# Mutating a nanobody against a G3E family GTPase

The target is a G3E family GTPase from Gemmiger formicilis, possibly a single domain of it: MFTSWGHETAHKYSHDELESILTTLDSGEYGAVLRAKGIVDGGDTWYEFDMVPGEHEIRTCGPDVTGKVCVIGSQLKEHEVEELFHA

The starting binder is a 124-residue nanobody (VHH): QVQLVESGGGLVQAGDSLRLACAASGIKIDVLPMGWFRQAPGKEREYIARISSDGGSTYYADSVKGRYTISRDNAKNTAYLQMNSLKPEDTANYYCAAAMLELGLTRPSDYDYWGQGTQVTVSS

Predicted structure:
Amino acid sequence: MFTSWGHETAHKYSHDELESILTTLDSGEYGAVLRAKGIVDGGDTWYEFDMVPGEHEIRTCGPDVTGKVCVIGSQLKEHEVEELFHA
Amino acid sequence: QVQLVESGGGLVQAGDSLRLACAASGIKIDVLPMGWFRQAPGKEREYIARISSDGGSTYYADSVKGRYTISRDNAKNTAYLQMNSLKPEDTANYYCAAAMLELGLTRPSDYDYWGQGTQVTVSS
């Protein structure tokens, strides 16, 4: 059974920070991640990201009111995922 | 394997009611917003309704407002669409969907998981 962790975030993420976060999620360190998706404030621009096992994508996009992130997986270490995203 | 399965469709007469169910398996939906769309032959999928993950907020397209009610039972891992005062123009294949983000949710592209649909036919 997969579960989902989701959070709104005011944190501003650089492209490099998002690359590191998604690579870490893909490692299995925080549970078996099936998918991660989000739209977040990057400071000068906004980013949207999408991640599945073995690959991810980060794109620039238009702004939203607040950042939103969601991780679907099994045996997720939700507190650690929250800290990873600085949420 | 993540799966959404719609049920409850059928042939009814104008003015009748139907209740559709969307049963999820392989994933708990209690943290996912859910939506319903419909598609008549030769037309694009039309947004009908959506419900927030906790059930606290519900939203409806103008074409069904006042006649349809979306709900969810997270303990049964199921979303519902109550359809009252049905009209022939409500005839369509009805789809449920789940999204990862509470963002937009009035367009099919906003949703990440889809059912295969259940047919509702309303005769005059």

Residues are numbered sequentially along each chain, without an antibody numbering scheme. All structures and binding outcomes here are computed predictions, and none comes from an assay.

The site consists mostly of strands. The binder's CDR1 lies along the target's N-terminus, from Met1 to Ser4, while CDR3 covers the target's Arg35 to Ile39 and Lys68 to Ile72. Both loops reach the target's Ile72. Each variant is built on the incumbent, the best design so far, and compared with it.

## Lys28→Val

Predicted binding for the Lys28→Val variant is stronger than for the starting design. Like the lysine, this CDR1 valine packs on the target's Met1 and Thr3 and makes a backbone hydrogen bond with its Phe2. The contacts do not explain the gain, though β-branched valine may favor an extended backbone suited to this pairing. The variant becomes the incumbent.

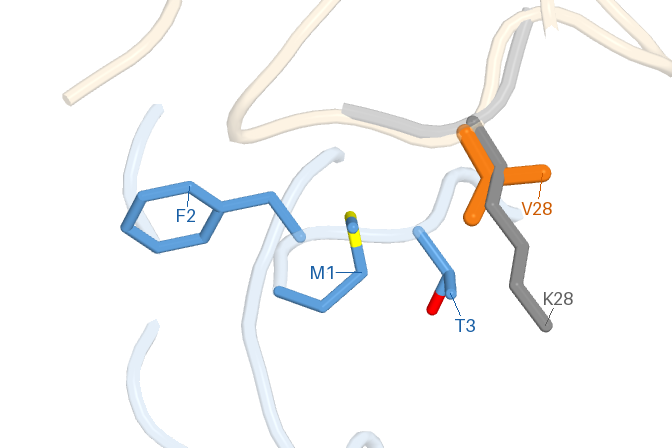
Lys28→Val beside the target's Met1, Phe2 and Thr3, with the old side chain gray, the new one orange and target residues blue. Throughout, dashed lines are the polar contacts of just the one model drawn; the description keeps to bonds found in a majority of the models.

## Val28→Pro

In the model, Val28→Pro appears to compromise binding severely. Proline packs on the target's Phe2 instead of Met1 and Thr3, and the backbone hydrogen bond disappears, plausibly because proline has no amide hydrogen to donate. The binder's Ile27 and Tyr113 also lose their packing on the target's Phe2 and Ile72, respectively, although Asp112 gains some on the target's Arg35. Val28 stays.

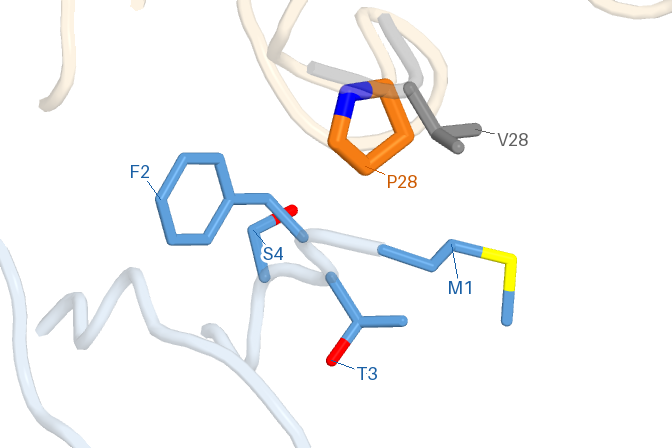
Val28→Pro with the target's Met1 through Ser4.

## Val31→Ile, Leu32→Glu and Leu103→Phe

Consider Val31→Ile, Leu32→Glu and Leu103→Phe, which together are predicted to worsen binding greatly. In the incumbent, Val31 packs on the target's Ser4, Leu32 grazes it, and Leu103 rests on the target's Ile39. The variant cannot be placed reliably, so there are no new contacts to compare. Added charge or bulk could be responsible, but no single mutation can be blamed, and none is kept.

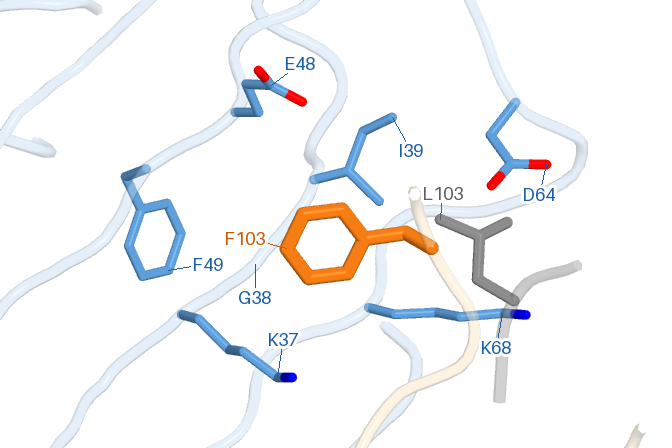
Leu103→Phe near target residues including Ile39, Asp64 and Lys68.

## Val31→His

Bearing Val31→His, the binder is expected to bind more strongly. Valine packs on the target's Ser4, whereas histidine only brushes it, so the contacts do not account for the improvement. A more polar side chain may simply suit this spot beside a serine. His31 joins the incumbent.

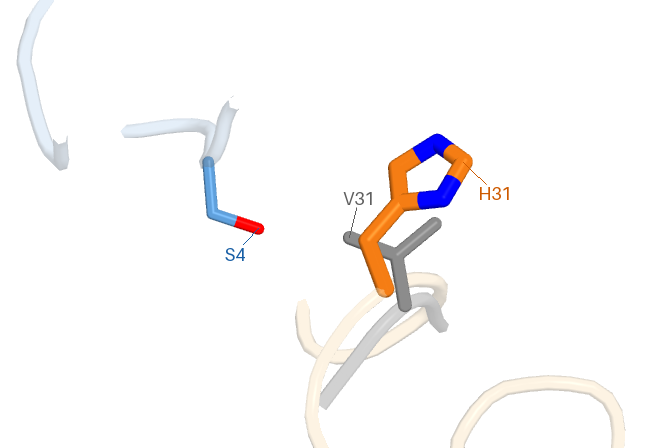
Val31→His beside the target's Ser4.

## Gly26→Trp, Glu102→Asn and Gly104→Asn

With Gly26→Trp, Glu102→Asn and Gly104→Asn, the modelled grip on the target is tighter than before. Trp26 keeps the glycine's backbone hydrogen bond with the target's Phe2. In CDR3, residue 102 still just grazes the target's Lys68, residue 104 still has no consistent contact, and Leu103 stops packing on the target's Ile39. Nothing here explains the gain or singles out one mutation. All three are carried forward.

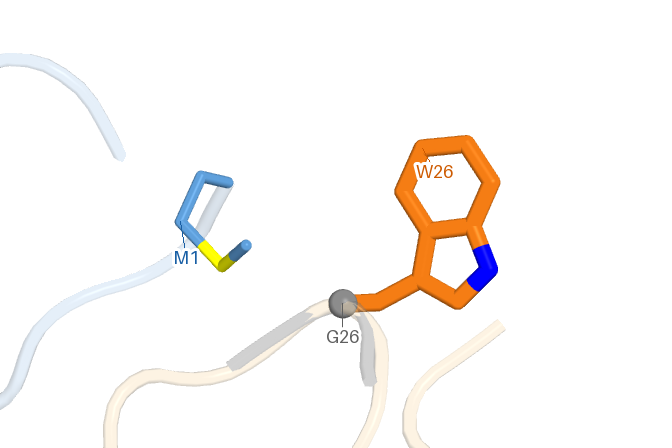
Gly26→Trp near the target's Met1.

## Asp112→Tyr

Predicted binding for the Asp112→Tyr variant is far weaker than for the incumbent. This CDR3 aspartate forms salt bridges with the target's Arg35 and Lys37. Tyrosine packs on both and hydrogen-bonds to Lys37, but carries no charge to pair with them. The binder's Leu32, Leu101 and Leu103 gain packing on the target's Ile72, Cys70 and Lys68, respectively, yet this apparently cannot replace the salt bridges. Asp112 stays.

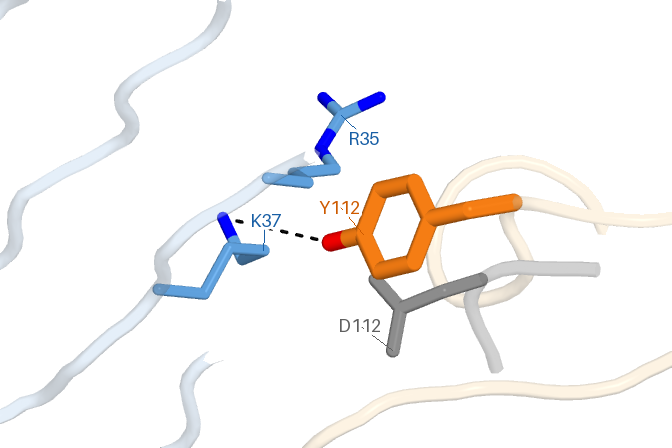
Asp112→Tyr with the target's Arg35 and Lys37.

## Leu101→Gly

By the prediction, Leu101→Gly compromises binding badly. The CDR3 leucine spans neighboring stretches of target strand, packing on Lys37, Gly38, Lys68 and Val69. Glycine keeps no lasting contact. Removing the side chain probably uncovers this surface and may also loosen the loop, and the mutation is dropped.

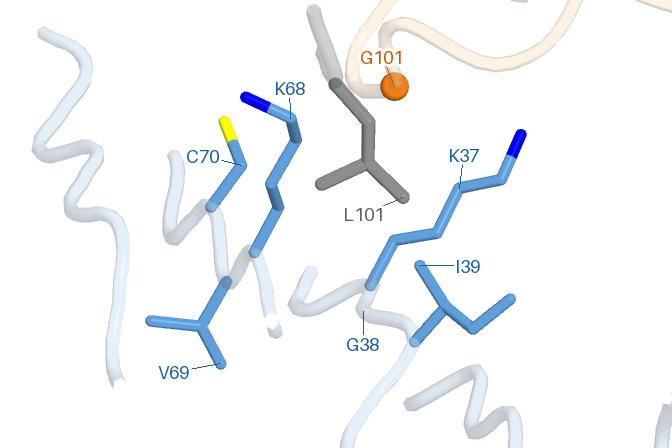
Leu101→Gly with the target's Lys37 to Ile39 and Lys68 to Cys70.

## Met100→Glu

Next comes Met100→Glu, which is computed to worsen binding sharply. The CDR3 methionine packs on the target's Arg35, Ala36, Lys37, Cys70 and Ile72, and with glutamate the model finds no trustworthy pose. The nearby positive residues might seem to invite an acid, but arginine and lysine also have long hydrocarbon stems. The likely reading is that this spot needs nonpolar packing and penalizes a buried charge. Met100 stays.

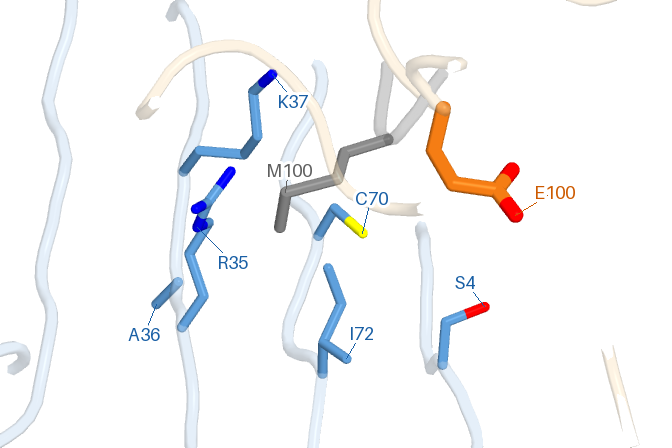
Met100→Glu among target residues including Arg35, Ala36, Lys37, Cys70 and Ile72.

## Asn102→Val

Carrying Asn102→Val, the binder is predicted to bind with about the same strength. Asparagine makes only glancing contact with the target's Lys68, while valine hydrogen-bonds to it through the backbone. That bond brings no evident benefit, and the side chain here seems to matter little. The incumbent keeps Asn102.

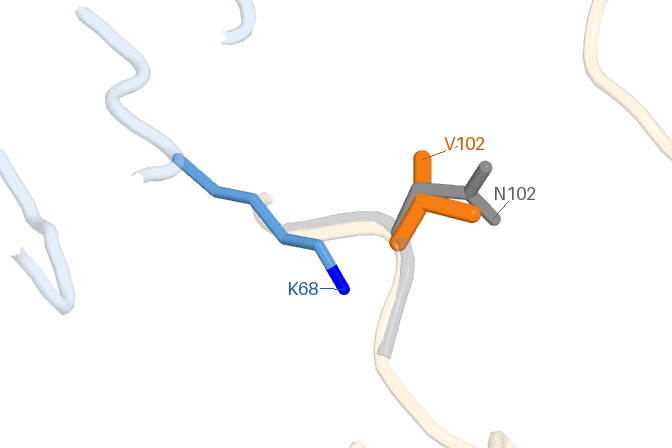
Asn102→Val beside the target's Lys68.

## Leu103→Thr

The Leu103→Thr variant's modelled grip is essentially no tighter or looser than before. Both side chains merely skim the target's Ile39, Asp64 and Lys68, and the binder's Leu101 gains packing on Ile39. A position so lightly engaged can apparently accept a smaller, polar residue. With nothing gained, Leu103 remains.

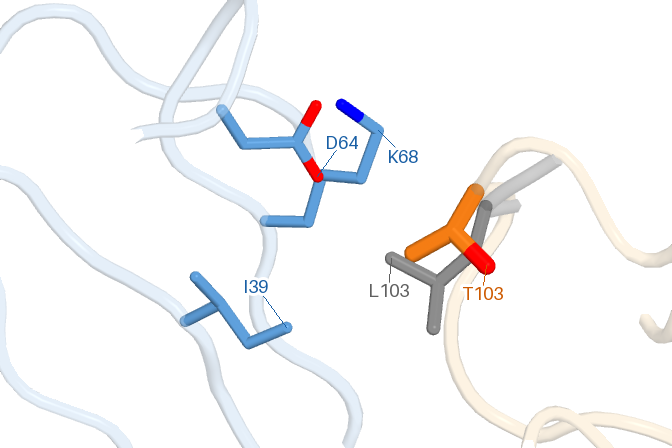
Leu103→Thr near the target's Ile39, Asp64 and Lys68.

## Leu101→Asp

Computed binding for the Leu101→Asp variant falls far below the incumbent's. Aspartate forms a salt bridge with the target's Lys37 but gives up leucine's packing on Lys37, Gly38, Lys68 and Val69. The binder's Leu103 newly packs on the target's Asp64. As with glycine, lost nonpolar coverage is the probable cost, and a salt bridge does not repay it. Leu101 stays.

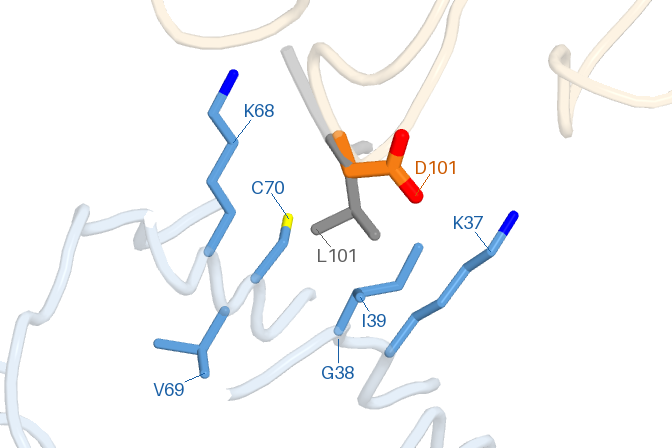
Leu101→Asp with the target's Lys37 to Ile39 and Lys68 to Cys70.

## Ile27→Trp

In the model, Ile27→Trp appears to damage binding heavily. The CDR1 isoleucine packs on the target's Phe2 and Ile72, linking the N-terminus to the strand surface. The tryptophan variant yields no dependable pose. Tryptophan is hydrophobic too, so its size and shape are the likelier problem. The mutation is discarded.

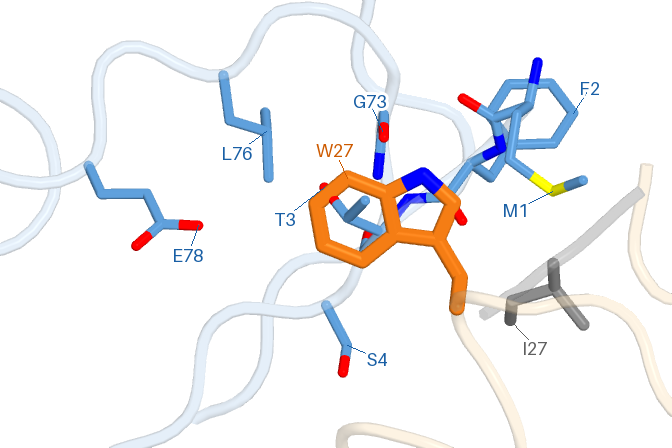
Ile27→Trp laid onto the earlier design's pose, near target residues including Phe2, Ser4, Gly73 and Leu76.

## Leu101→Phe

Take Leu101→Phe, which is expected to weaken binding greatly. Phenylalanine still packs on the target's Lys37, Gly38 and Lys68, and exchanges Val69 for Ile39. Such similar contacts do not readily explain so large a loss. Alongside glycine and aspartate, the result suggests that the site needs leucine's shape as well as its nonpolar character. Leu101 is retained.

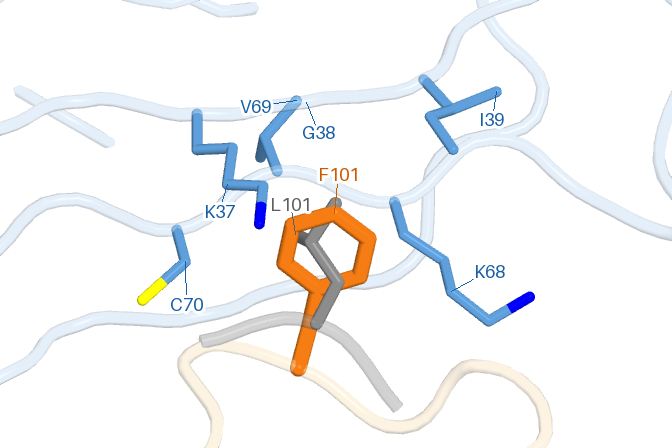
Leu101→Phe with the target's Lys37 to Ile39 and Lys68 to Cys70.

## Leu32→Phe, Leu101→Phe and Tyr113→Leu

Bearing Leu32→Phe, Leu101→Phe and Tyr113→Leu, the binder is predicted to bind much less strongly. Phe32 packs on the target's Ser4 and Ile72, where leucine only grazes Ser4. Phe101 adds the target's Ile39 and Cys70 to leucine's contacts, while Leu113 loses tyrosine's packing on Ile72. Since Leu101→Phe alone causes a large predicted loss, it could account for this one, leaving the other mutations' effects unresolved. None is kept.

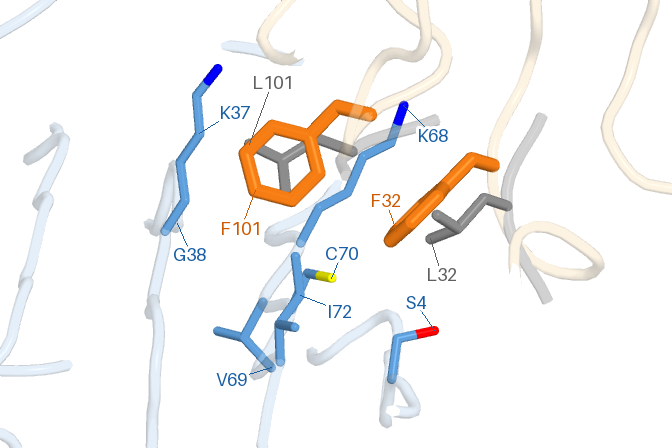
Leu101→Phe and Leu32→Phe with target residues including Ser4, Lys37, Lys68, Cys70 and Ile72.

## Val28→Pro, His31→Ile and Arg107→Ala

With Val28→Pro, His31→Ile and Arg107→Ala, the computed grip is far looser than before. Pro28 preserves packing on the target's Met1 and Thr3 but again lacks the backbone hydrogen bond with Phe2. Ile31 packs on the target's Ser4 and Trp5, where histidine only brushes Ser4, and residue 107 has no steady contact in either form. The binder's Ile27 loses its packing on the target's Ile72. Given its earlier effect alone, proline is the leading suspect. The incumbent stands.

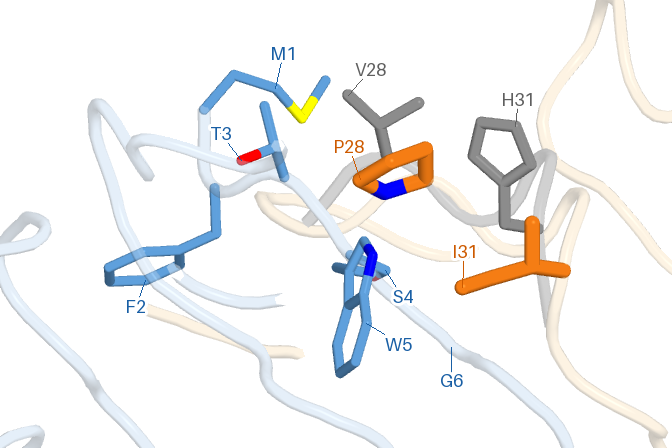
Val28→Pro and His31→Ile along the target's Met1 through Gly6.

## Ile27→Arg

Predicted binding for the Ile27→Arg variant is much weaker than for the incumbent. Arginine hardly reaches the target's Phe2 and loses Ile72, and the pose shifts. The binder's framework Val2 comes off the target's Phe2, Trp26 loses its backbone hydrogen bond there, and Val28 comes off the target's Met1. Together with the tryptophan result, this suggests that a compact hydrophobic residue at 27 holds CDR1 in place. Ile27 stays.

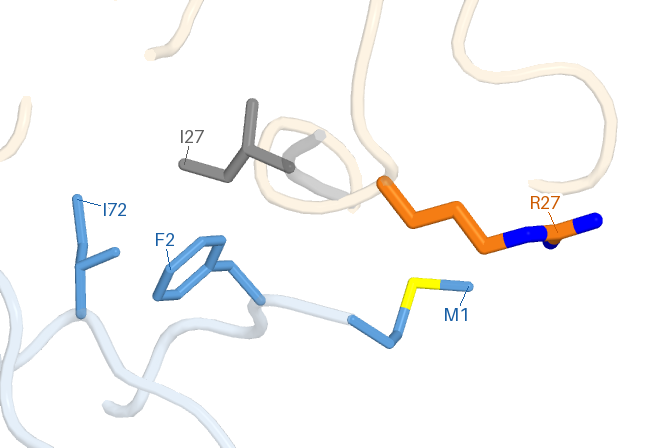
Ile27→Arg with the target's Met1, Phe2 and Ile72.

## Tyr113→Phe

In the prediction, Tyr113→Phe appears to be roughly neutral. Both CDR3 rings pack on the target's Ile72, which suggests that the tyrosine hydroxyl contributes little. The incumbent keeps Tyr113.

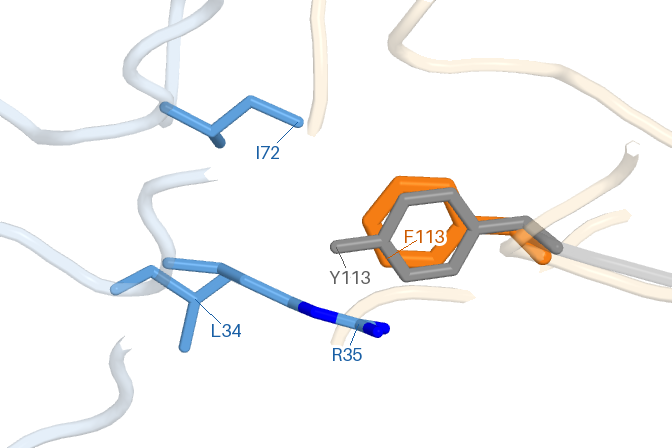
Tyr113→Phe near the target's Leu34, Arg35 and Ile72.

## Leu101→Lys

Consider Leu101→Lys, which is modelled to worsen binding drastically. Leucine packs on the target's Lys37, Gly38, Lys68 and Val69, whereas the lysine variant has no reliable pose. A positive charge between the target's lysines probably adds repulsion to the loss of leucine's fit. Leu101 stays.

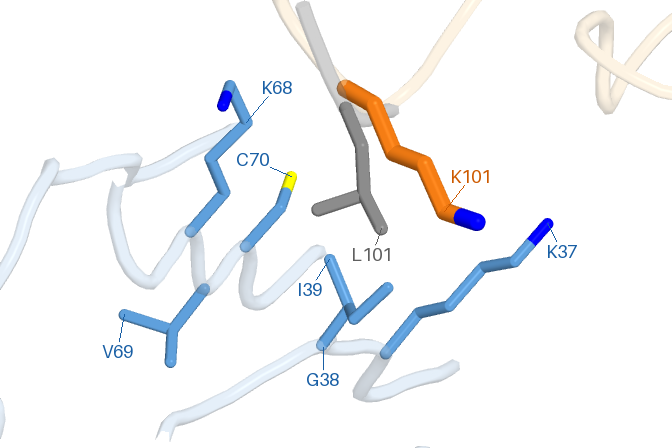
Leu101→Lys laid onto the earlier design's pose, with the target's Lys37 to Ile39 and Lys68 to Cys70.

## The final design

The best design overall carries Gly26→Trp, Lys28→Val, Val31→His, Glu102→Asn and Gly104→Asn: QVQLVESGGGLVQAGDSLRLACAASWIVIDHLPMGWFRQAPGKEREYIARISSDGGSTYYADSVKGRYTISRDNAKNTAYLQMNSLKPEDTANYYCAAAMLNLNLTRPSDYDYWGQGTQVTVSS

It is predicted to bind far better than the starting design, and its interface is modelled with confidence.

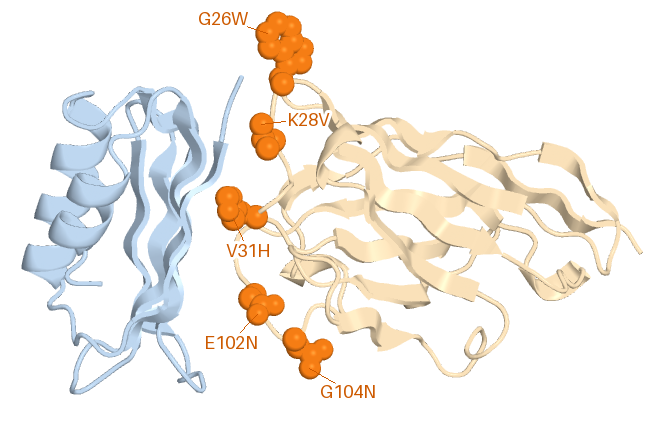
The whole final complex, with the target pale blue, the binder pale orange and side chains that differ from the start as orange spheres.

## What this target wants from a binder

At the target's N-terminus, the predictions favor backbone hydrogen bonds from binder positions 26 and 28 to Phe2, with the binder's Val2 packing alongside. Valine is preferred to lysine at 28, and proline is best avoided. Position 27 seems to need a compact hydrophobic side chain such as isoleucine against the target's Phe2 and Ile72, since bulky tryptophan and charged arginine both fare poorly.

On the strands, the predictions favor the binder's Met100 and Leu101 for nonpolar packing, Asp112 for salt bridges with the target's Arg35 and Lys37, and tyrosine or phenylalanine at 113 against the target's Ile72. They disfavor an acid at 100, tyrosine in place of the charge at 112, and glycine, either charge or a phenyl ring at 101. The target's basic residues thus seem to reward an acid only when it is well placed.

The edges look more forgiving. Binder positions 102 and 103 tolerate the changes tried singly, and histidine is favored over valine at 31. The predicted gains come from changes around the central contacts that leave Ile27, Met100, Leu101 and Asp112 intact.